The binder covers a largely acidic surface on a bacterial MarR family transcriptional regulator, where a loop carrying aromatic side chains lies beside helices rich in glutamate and aspartate. The binder itself is a 72-residue minibinder that contacts this surface with two helices. All structures and outcomes here are computed predictions, and real binding may differ.

Target sequence: MAVKIARIYDAKEEKGVRVLTDRVWPRGVSKEDANLDHWLKEVAPTSDLRKWFNHDPQLFGAFKEKYEKELRENDDQKEAFEELKQIVKESKQDVLLLFAAKDTEHNQAVILKDLLDNQ

Starting binder sequence: SMNLSAEERAARRVYLRRLIRALRHRRYQYILQYRAEGKKNPAIAAMIEYHWQLIQQVDAQLEELDEMDAAQ

This is the structural model for those sequences.
């Protein structure tokens, strides 16, 4: 079993336990095509942090530090991250973390995968 | 209610967070059952959809609490 990440717009055929990690539903994606096992919207960065980051690769290092702090300190995000860890531990299939961002290298799913791989 | 105190909003949030987690877990169990039965049972498909709708309703209530907190 492995934790994988994929952009939801490119992942219609990707198999595994499908977990959406965005706070807001991705534009233009039907519920049927998403075919989600879980939508853990509370695990996503806060709206303020996402707006501050604004997909700027130069801010990714700081974004990662701020997001990891949110996951440790914000009750809702902490509980959602614990739930995600449990899903990964109990899964007999690969877990696919889905995200909408165009930048496949600088987004919250990359950070979540790194955290889950190191637990 | 828009008249909830900060303590009442916090308690309601705890309750709603517990409820939404239980609903998500139950929905996933129906998904597993649906797959195990060959994705053909319309009653199980209806339960998956029903729980999705309940989750959205609880989430809307959590969002309302966020709006109340922001108005403080």
């Amino acid at each position: 079993m492995a934790v994988k990440i994929a952009r939801i717009y490119d992942a219609k055929e990707e198999k595994g336990v499908r977990v959406l990690t965005d706070r807001v539903w991705p534009r233009g994606v039907s519920k049927e095509d998403a075919n989600l096992d879980h939508w853990l919207k509370e695990v996503a960065p806060t709206s303020d942090l996402r707006k501050w980051f604004n997909h700027d690769p130069q801010l990714f290092g700081a974004f990662k530090e701020k997001y990891e702090k949110e996951l440790r300190e914000n009750d809702d995000q902490k509980e959602a991250f614990e739930e995600l860890k449990q899903i990964v531990k109990e899964s007999k299939q690969d877990v696919l973390l889905l995200f909408a961002a165009k930048d496949t290298e600088h987004n919250q799913a990359v950070i979540l995968k790194d955290l889950l791989d190191n637990q | 209610s828009m008249n909830l105190s900060a303590e009442e909003r916090a308690a309601r949030r705890v309750y709603l967070r517990r409820l939404i987690r239980a609903l998500r877990h139950r929905r996933y169990q129906y998904i597993l059952q649906y797959r195990a039965e060959g994705k053909k049972n319309p009653a199980i498909a209806a339960m998956i959809e029903y729980h999705w709708q309940l989750i959205q309703q609880v989430d809307a209530q959590l969002e309302e609490l966020d709006e109340m907190d922001a108005a403080q």

On the binder's first helix, R17 and R24 form salt bridges with target E42, R21 with target E79, and R35 with target D37, while Y28 rests against target D37 and H38. On its second helix, E49 pairs with target K31, W52 nestles among target W25, K31 and W39, and D59 pairs with target K41. Each trial edits the current lead, the best binder so far, beginning with the starting design.

## Trial 1: R27Q+I31P

What happens when R27Q+I31P replaces two first-helix residues that only graze target L36 and D37? The pair is predicted to diminish binding sharply and is dropped. No reliable bound arrangement emerges. Proline may disrupt the helix, and losing arginine near an aspartate may also matter, but the effects cannot be separated.

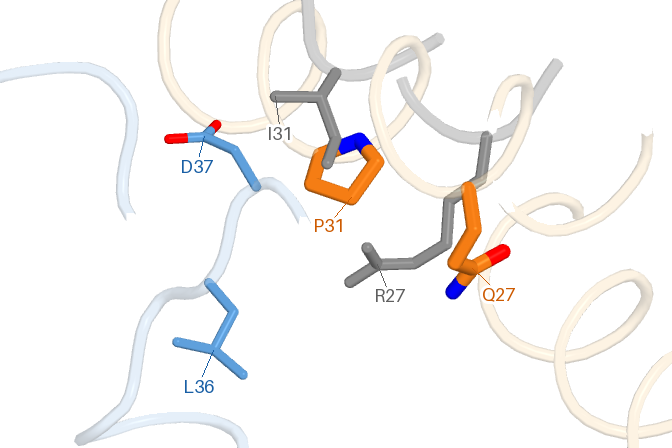
R27Q+I31P is shown beside target L36 and D37, with old side chains in gray, new ones in orange and target residues in blue. The close-ups each come from a single predicted structure, whose polar contacts are dashed; the text goes by what most predictions agree on, which may be fewer bonds.

## Trial 2: R17V+D59E

Binder R17 pairs with target E42, and binder D59 pairs with target K41 while lying near that same glutamate. How does R17V+D59E fare? It is predicted to bind far worse, with no dependable placement, so the starting design stays. Valine cannot form a salt bridge and glutamate lengthens an acidic side chain near E42; either could be responsible.

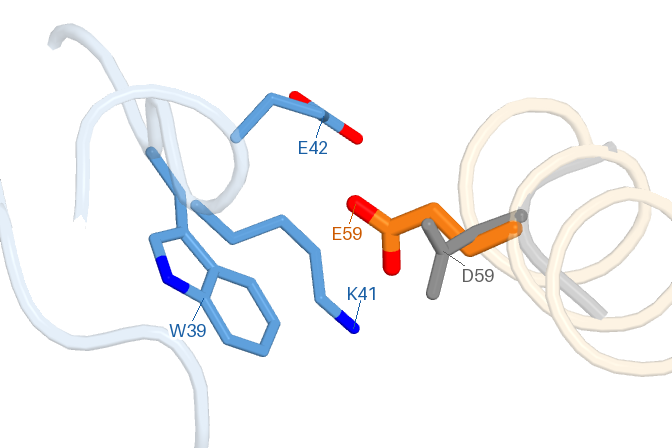
D59E is laid onto the earlier design's pose near target W39, K41 and E42.

## Trial 3: Q56M

On the second helix, binder Q56 just brushes target W39. What does Q56M do? It is predicted to boost binding greatly and becomes the current lead. Methionine settles against W39, probably because a flexible, nonpolar side chain suits the indole ring better than an amide does. Elsewhere, binder R21 gains contact with target E83, and binder R24 now touches target L40 and pairs with E83.

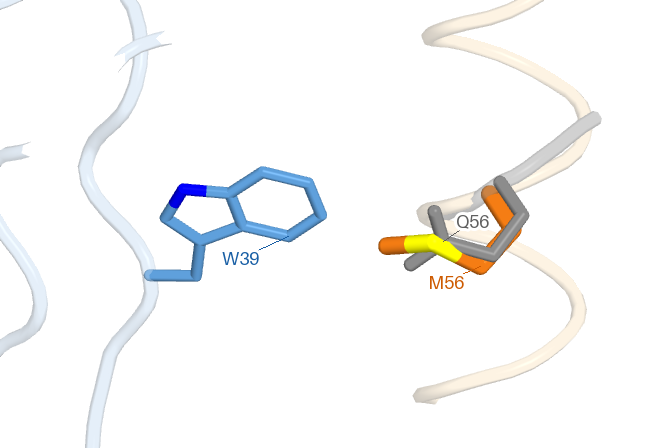
Q56M is shown with target W39.

## Trial 4: R24N

Binder R24 forms salt bridges with target E42 and E83, touches L40 and hydrogen-bonds to the W39 backbone. What follows from R24N? The edit is predicted to destabilize the complex severely and is discarded. Asparagine keeps the backbone bond and leans on W39, but both salt bridges vanish, a likely cause. Binder R17, R21 and R27 lose contacts too.

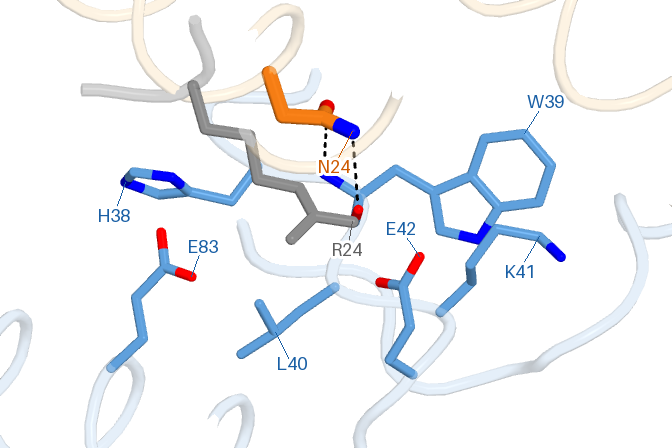
R24N appears among target H38, W39, L40, E42 and E83.

## Trial 5: R27L

In the current lead, binder R27 hydrogen-bonds to the backbone of target D37. How does R27L compare? It is far inferior by the score and is set aside. The binder's position becomes uncertain, plausibly because a leucine side chain can neither donate that bond nor complement the nearby negative charge.

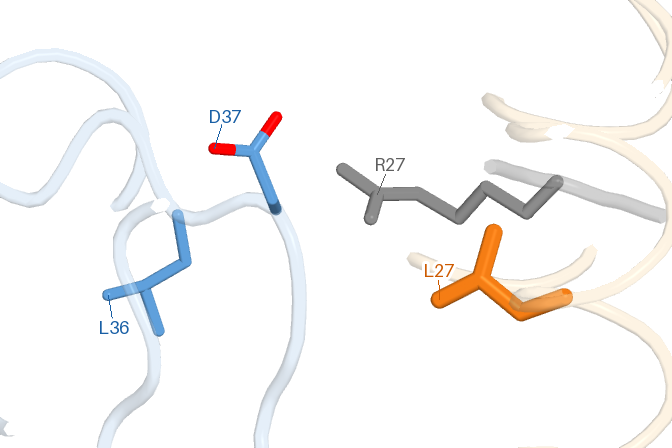
R27L is shown next to target L36 and D37.

## Trial 6: L62F

What comes of L62F, at a second-helix position with no consistent target contact? It is predicted to stabilize the complex and joins Q56M in the current lead. The ring lightly touches target E42 and D76, while binder R17 gains contacts with target D75 and E79. The benefit may be partly indirect, with the larger side chain helping to seat the first helix.

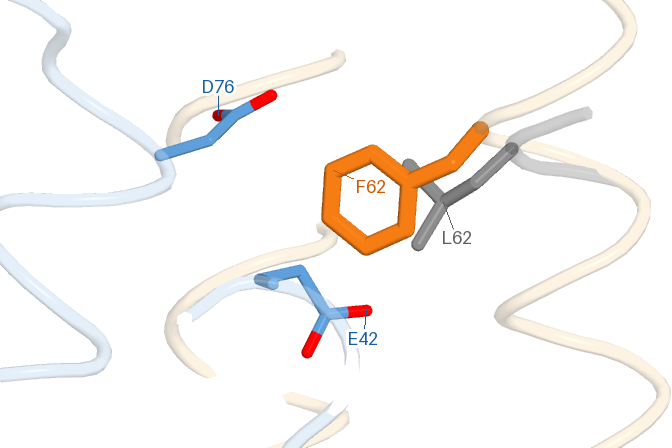
L62F is shown with target E42 and D76.

## Trial 7: Y50R

Binder Y50, also on the second helix, has no lasting contact with the target. Does Y50R change anything? Predicted binding stays about the same, and the edit is not kept. Arginine finds no steady partner either, suggesting that added positive charge does little away from the interface.

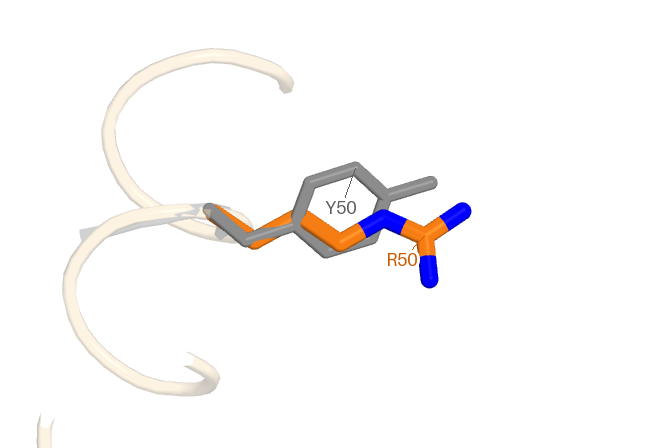
Y50R is shown with no target residue close enough to draw.

## Trial 8: R27M

How does R27M affect the site where binder R27 bonds to the backbone of target D37? It is predicted to diminish binding greatly, so arginine stays. No trustworthy arrangement is found. Methionine is long and flexible yet fares as leucine does, which suggests that arginine's charged, hydrogen-bonding tip is what counts.

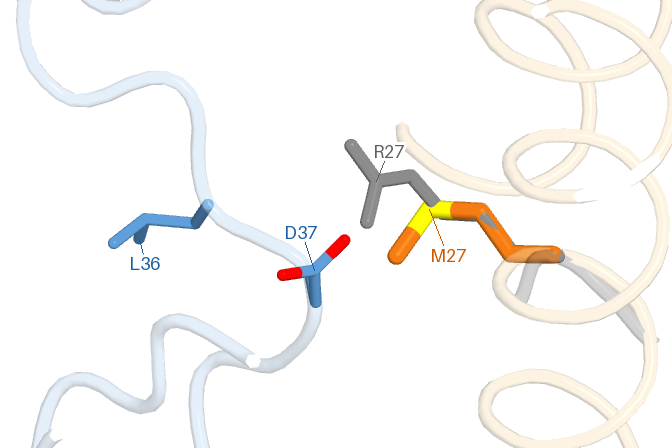
R27M is overlaid on the earlier design's pose beside target L36 and D37.

## Trial 9: R21E

On the first helix, binder R21 pairs with target E79 and lies against E83. What is the effect of R21E? The variant is predicted to bind far worse and is rejected. It cannot be placed with confidence, probably because reversing the charge turns attraction into repulsion beside a cluster of target glutamates.

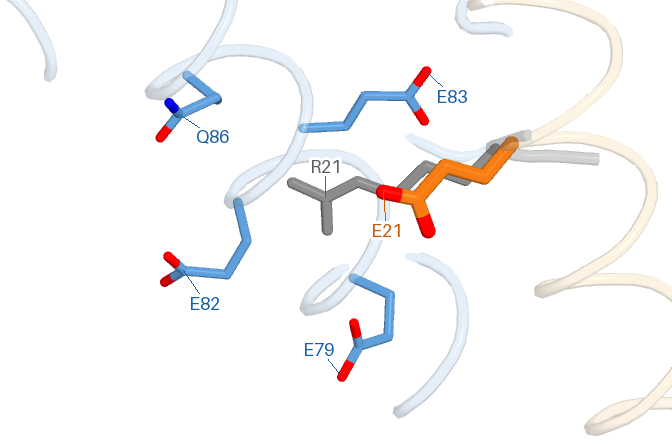
R21E appears with target E79, E82, E83 and Q86.

## Trial 10: Y28H

Binder Y28 rests on target V17, D37 and H38. What does Y28H bring? The two designs are about level by the score, and tyrosine remains. Histidine keeps those contacts and adds a hydrogen bond to D37, while binder D59 loses its packing against target K41. A smaller aromatic ring apparently covers this patch adequately.

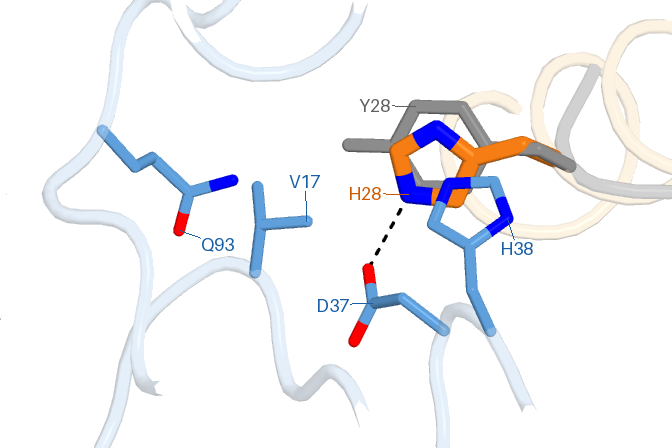
Y28H is shown with target V17, D37, H38 and Q93.

## Trial 11: R35K

What happens when R35K replaces the first-helix arginine that pairs with target D37? Predicted binding is essentially unchanged, and the current lead stands. Lysine makes the same salt bridge, so either positive side chain seems to serve here.

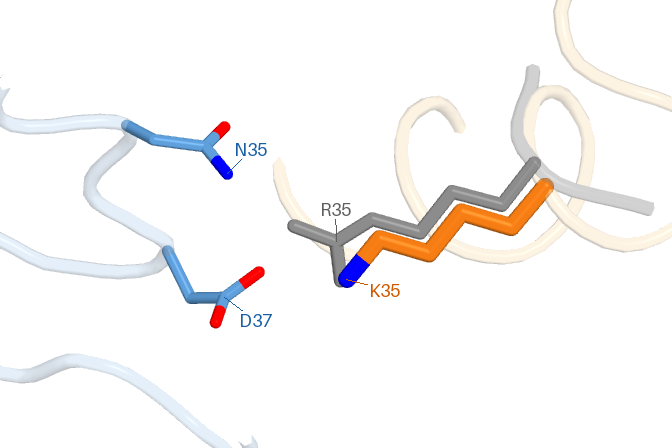
R35K is shown near target N35 and D37.

## Trial 12: R17Y

Binder R17 now lies along target D75, D76 and E79, forming a salt bridge with D76. How does R17Y fare? It is predicted to destabilize the complex greatly and is dropped. Tyrosine touches target D76, E79 and A80 and hydrogen-bonds to the D76 backbone. These neutral contacts apparently cannot replace charge pairing on so acidic a helix.

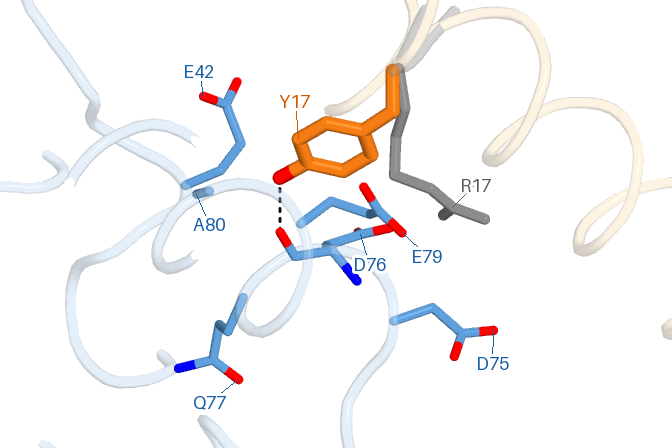
R17Y appears beside target D75, D76, E79 and A80.

## Trial 13: Y28Q

What does Y28Q do where the binder's tyrosine covers target V17, D37 and H38? The variant is predicted to bind worse and is not retained. Glutamine touches and hydrogen-bonds to D37 and H38, and binder R27 gains a bond to the target L36 backbone, but the V17 contact disappears. Since histidine preserves it, a ring reaching V17 may matter more than extra hydrogen bonds.

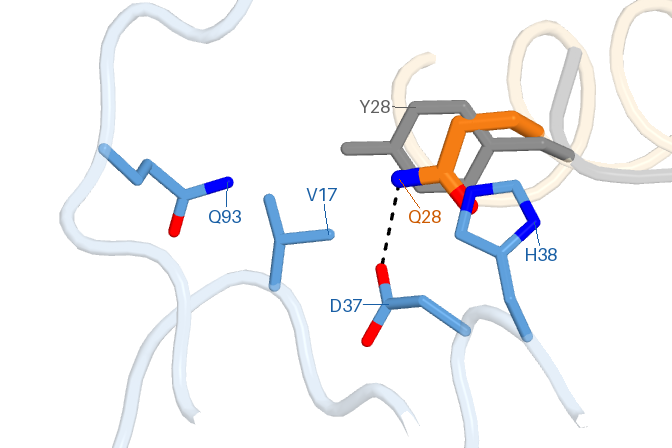
Y28Q is shown with target V17, D37, H38 and Q93.

## Trial 14: I20H+R35W

On the first helix, I20 skims target E42 and R35 pairs with target D37. Where does I20H+R35W leave the design? It is far inferior by the score, and neither edit is kept. No clear binding position emerges. Tryptophan cannot make the salt bridge, and histidine may fit poorly at position 20, but their shares of the loss are unknown.

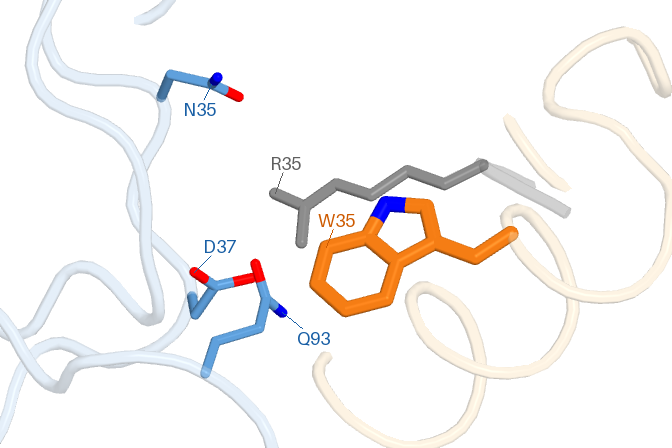
R35W is shown near target N35, D37 and Q93.

## Trial 15: R24D

How does R24D affect the site where binder R24 engages target W39, L40, E42 and E83? It is predicted to diminish binding, so the current lead holds. Aspartate keeps the W39 backbone bond and hydrogen-bonds to target H38, but the salt bridges go, as does one between binder R13 and target D76. As with asparagine, losing arginine's reach and charge is a likely cause. The contacts do not clearly explain why this drop is smaller.

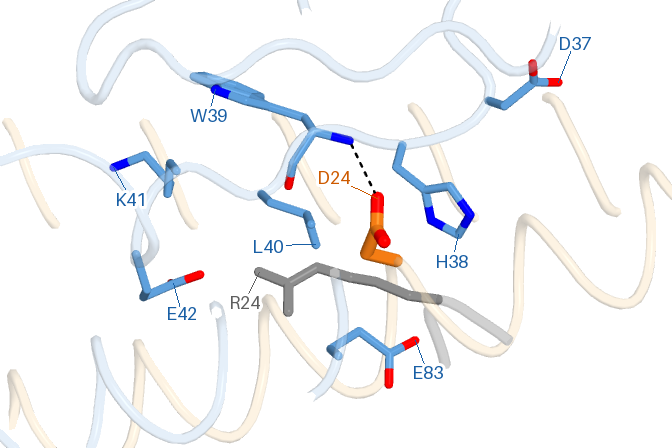
R24D appears among target H38, W39, L40, E42 and E83.

## Trial 16: R21Q+R35Y

Binder R21 and R35 pair with target E79 and D37, respectively, and R21 also touches target E83. What results from R21Q+R35Y? The combination is predicted to bind far worse and is discarded. Its placement is unreliable, perhaps because both positive partners become neutral, though neither edit can be singled out.

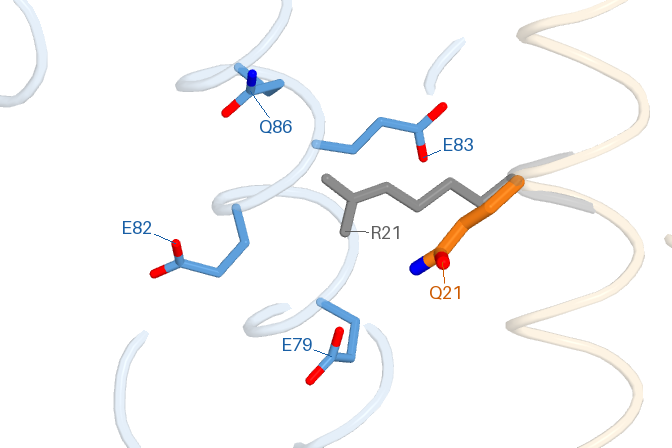
R21Q is laid onto the earlier design's pose beside target E79, E82, E83 and Q86.

## Trial 17: D59S+E67A

On the second helix, D59 lies against target K41 and near the like-charged target E42, while binder E67 has no regular target partner. What does D59S+E67A do? The pair is predicted to boost binding and is carried forward. Serine keeps the K41 contact, alanine makes no steady contact, and binder F62 settles onto target D76. Reduced repulsion from the acidic surface is a plausible reason, but neither edit is tested alone.

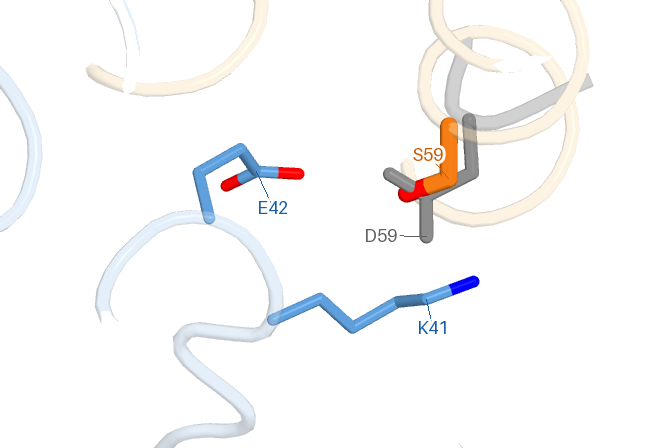
D59S is shown with target K41 and E42.

## The resulting design

The best design overall carries Q56M+D59S+L62F+E67A. It is predicted to bind far better than the starting design, with a confidently modelled interface.

Final binder sequence: SMNLSAEERAARRVYLRRLIRALRHRRYQYILQYRAEGKKNPAIAAMIEYHWQLIMQVSAQFEELDAMDAAQ

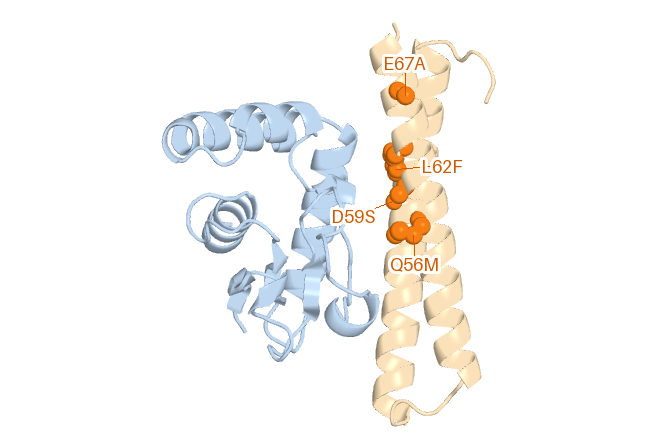
The whole final complex shows the target in pale blue, the binder in pale orange and the side chains that differ from the start as orange spheres.

## What this target wants

The predictions favor a first helix that presents long, positive side chains to the target's acids. Binder R13 and R17 pair with target D76, R21 with target E79, and R24 with target E42 and E83, while binder R27 holds the target D37 backbone. Binder position 35 accepts arginine or lysine, and position 28 favors a ring, tyrosine or histidine, that reaches target V17.

On the second helix, the predictions favor nonpolar bulk, with methionine at 56 against target W39 and phenylalanine at 62 by target D76. A small, neutral residue at 59 appears suitable, although that evidence comes from a paired edit. Binder W52 lies among target W25, K31 and W39, and binder E49 and E63 pair with target K31 and K41, respectively, but no trial tests those positions.

The changes to avoid, by these predictions, are replacing the binder's arginines at 17, 21, 24 or 27 with neutral or acidic residues, and trading the ring at 28 for glutamine. Proline within the first helix and uncharged aromatics at 35 are also suspect, though they appear only alongside other edits.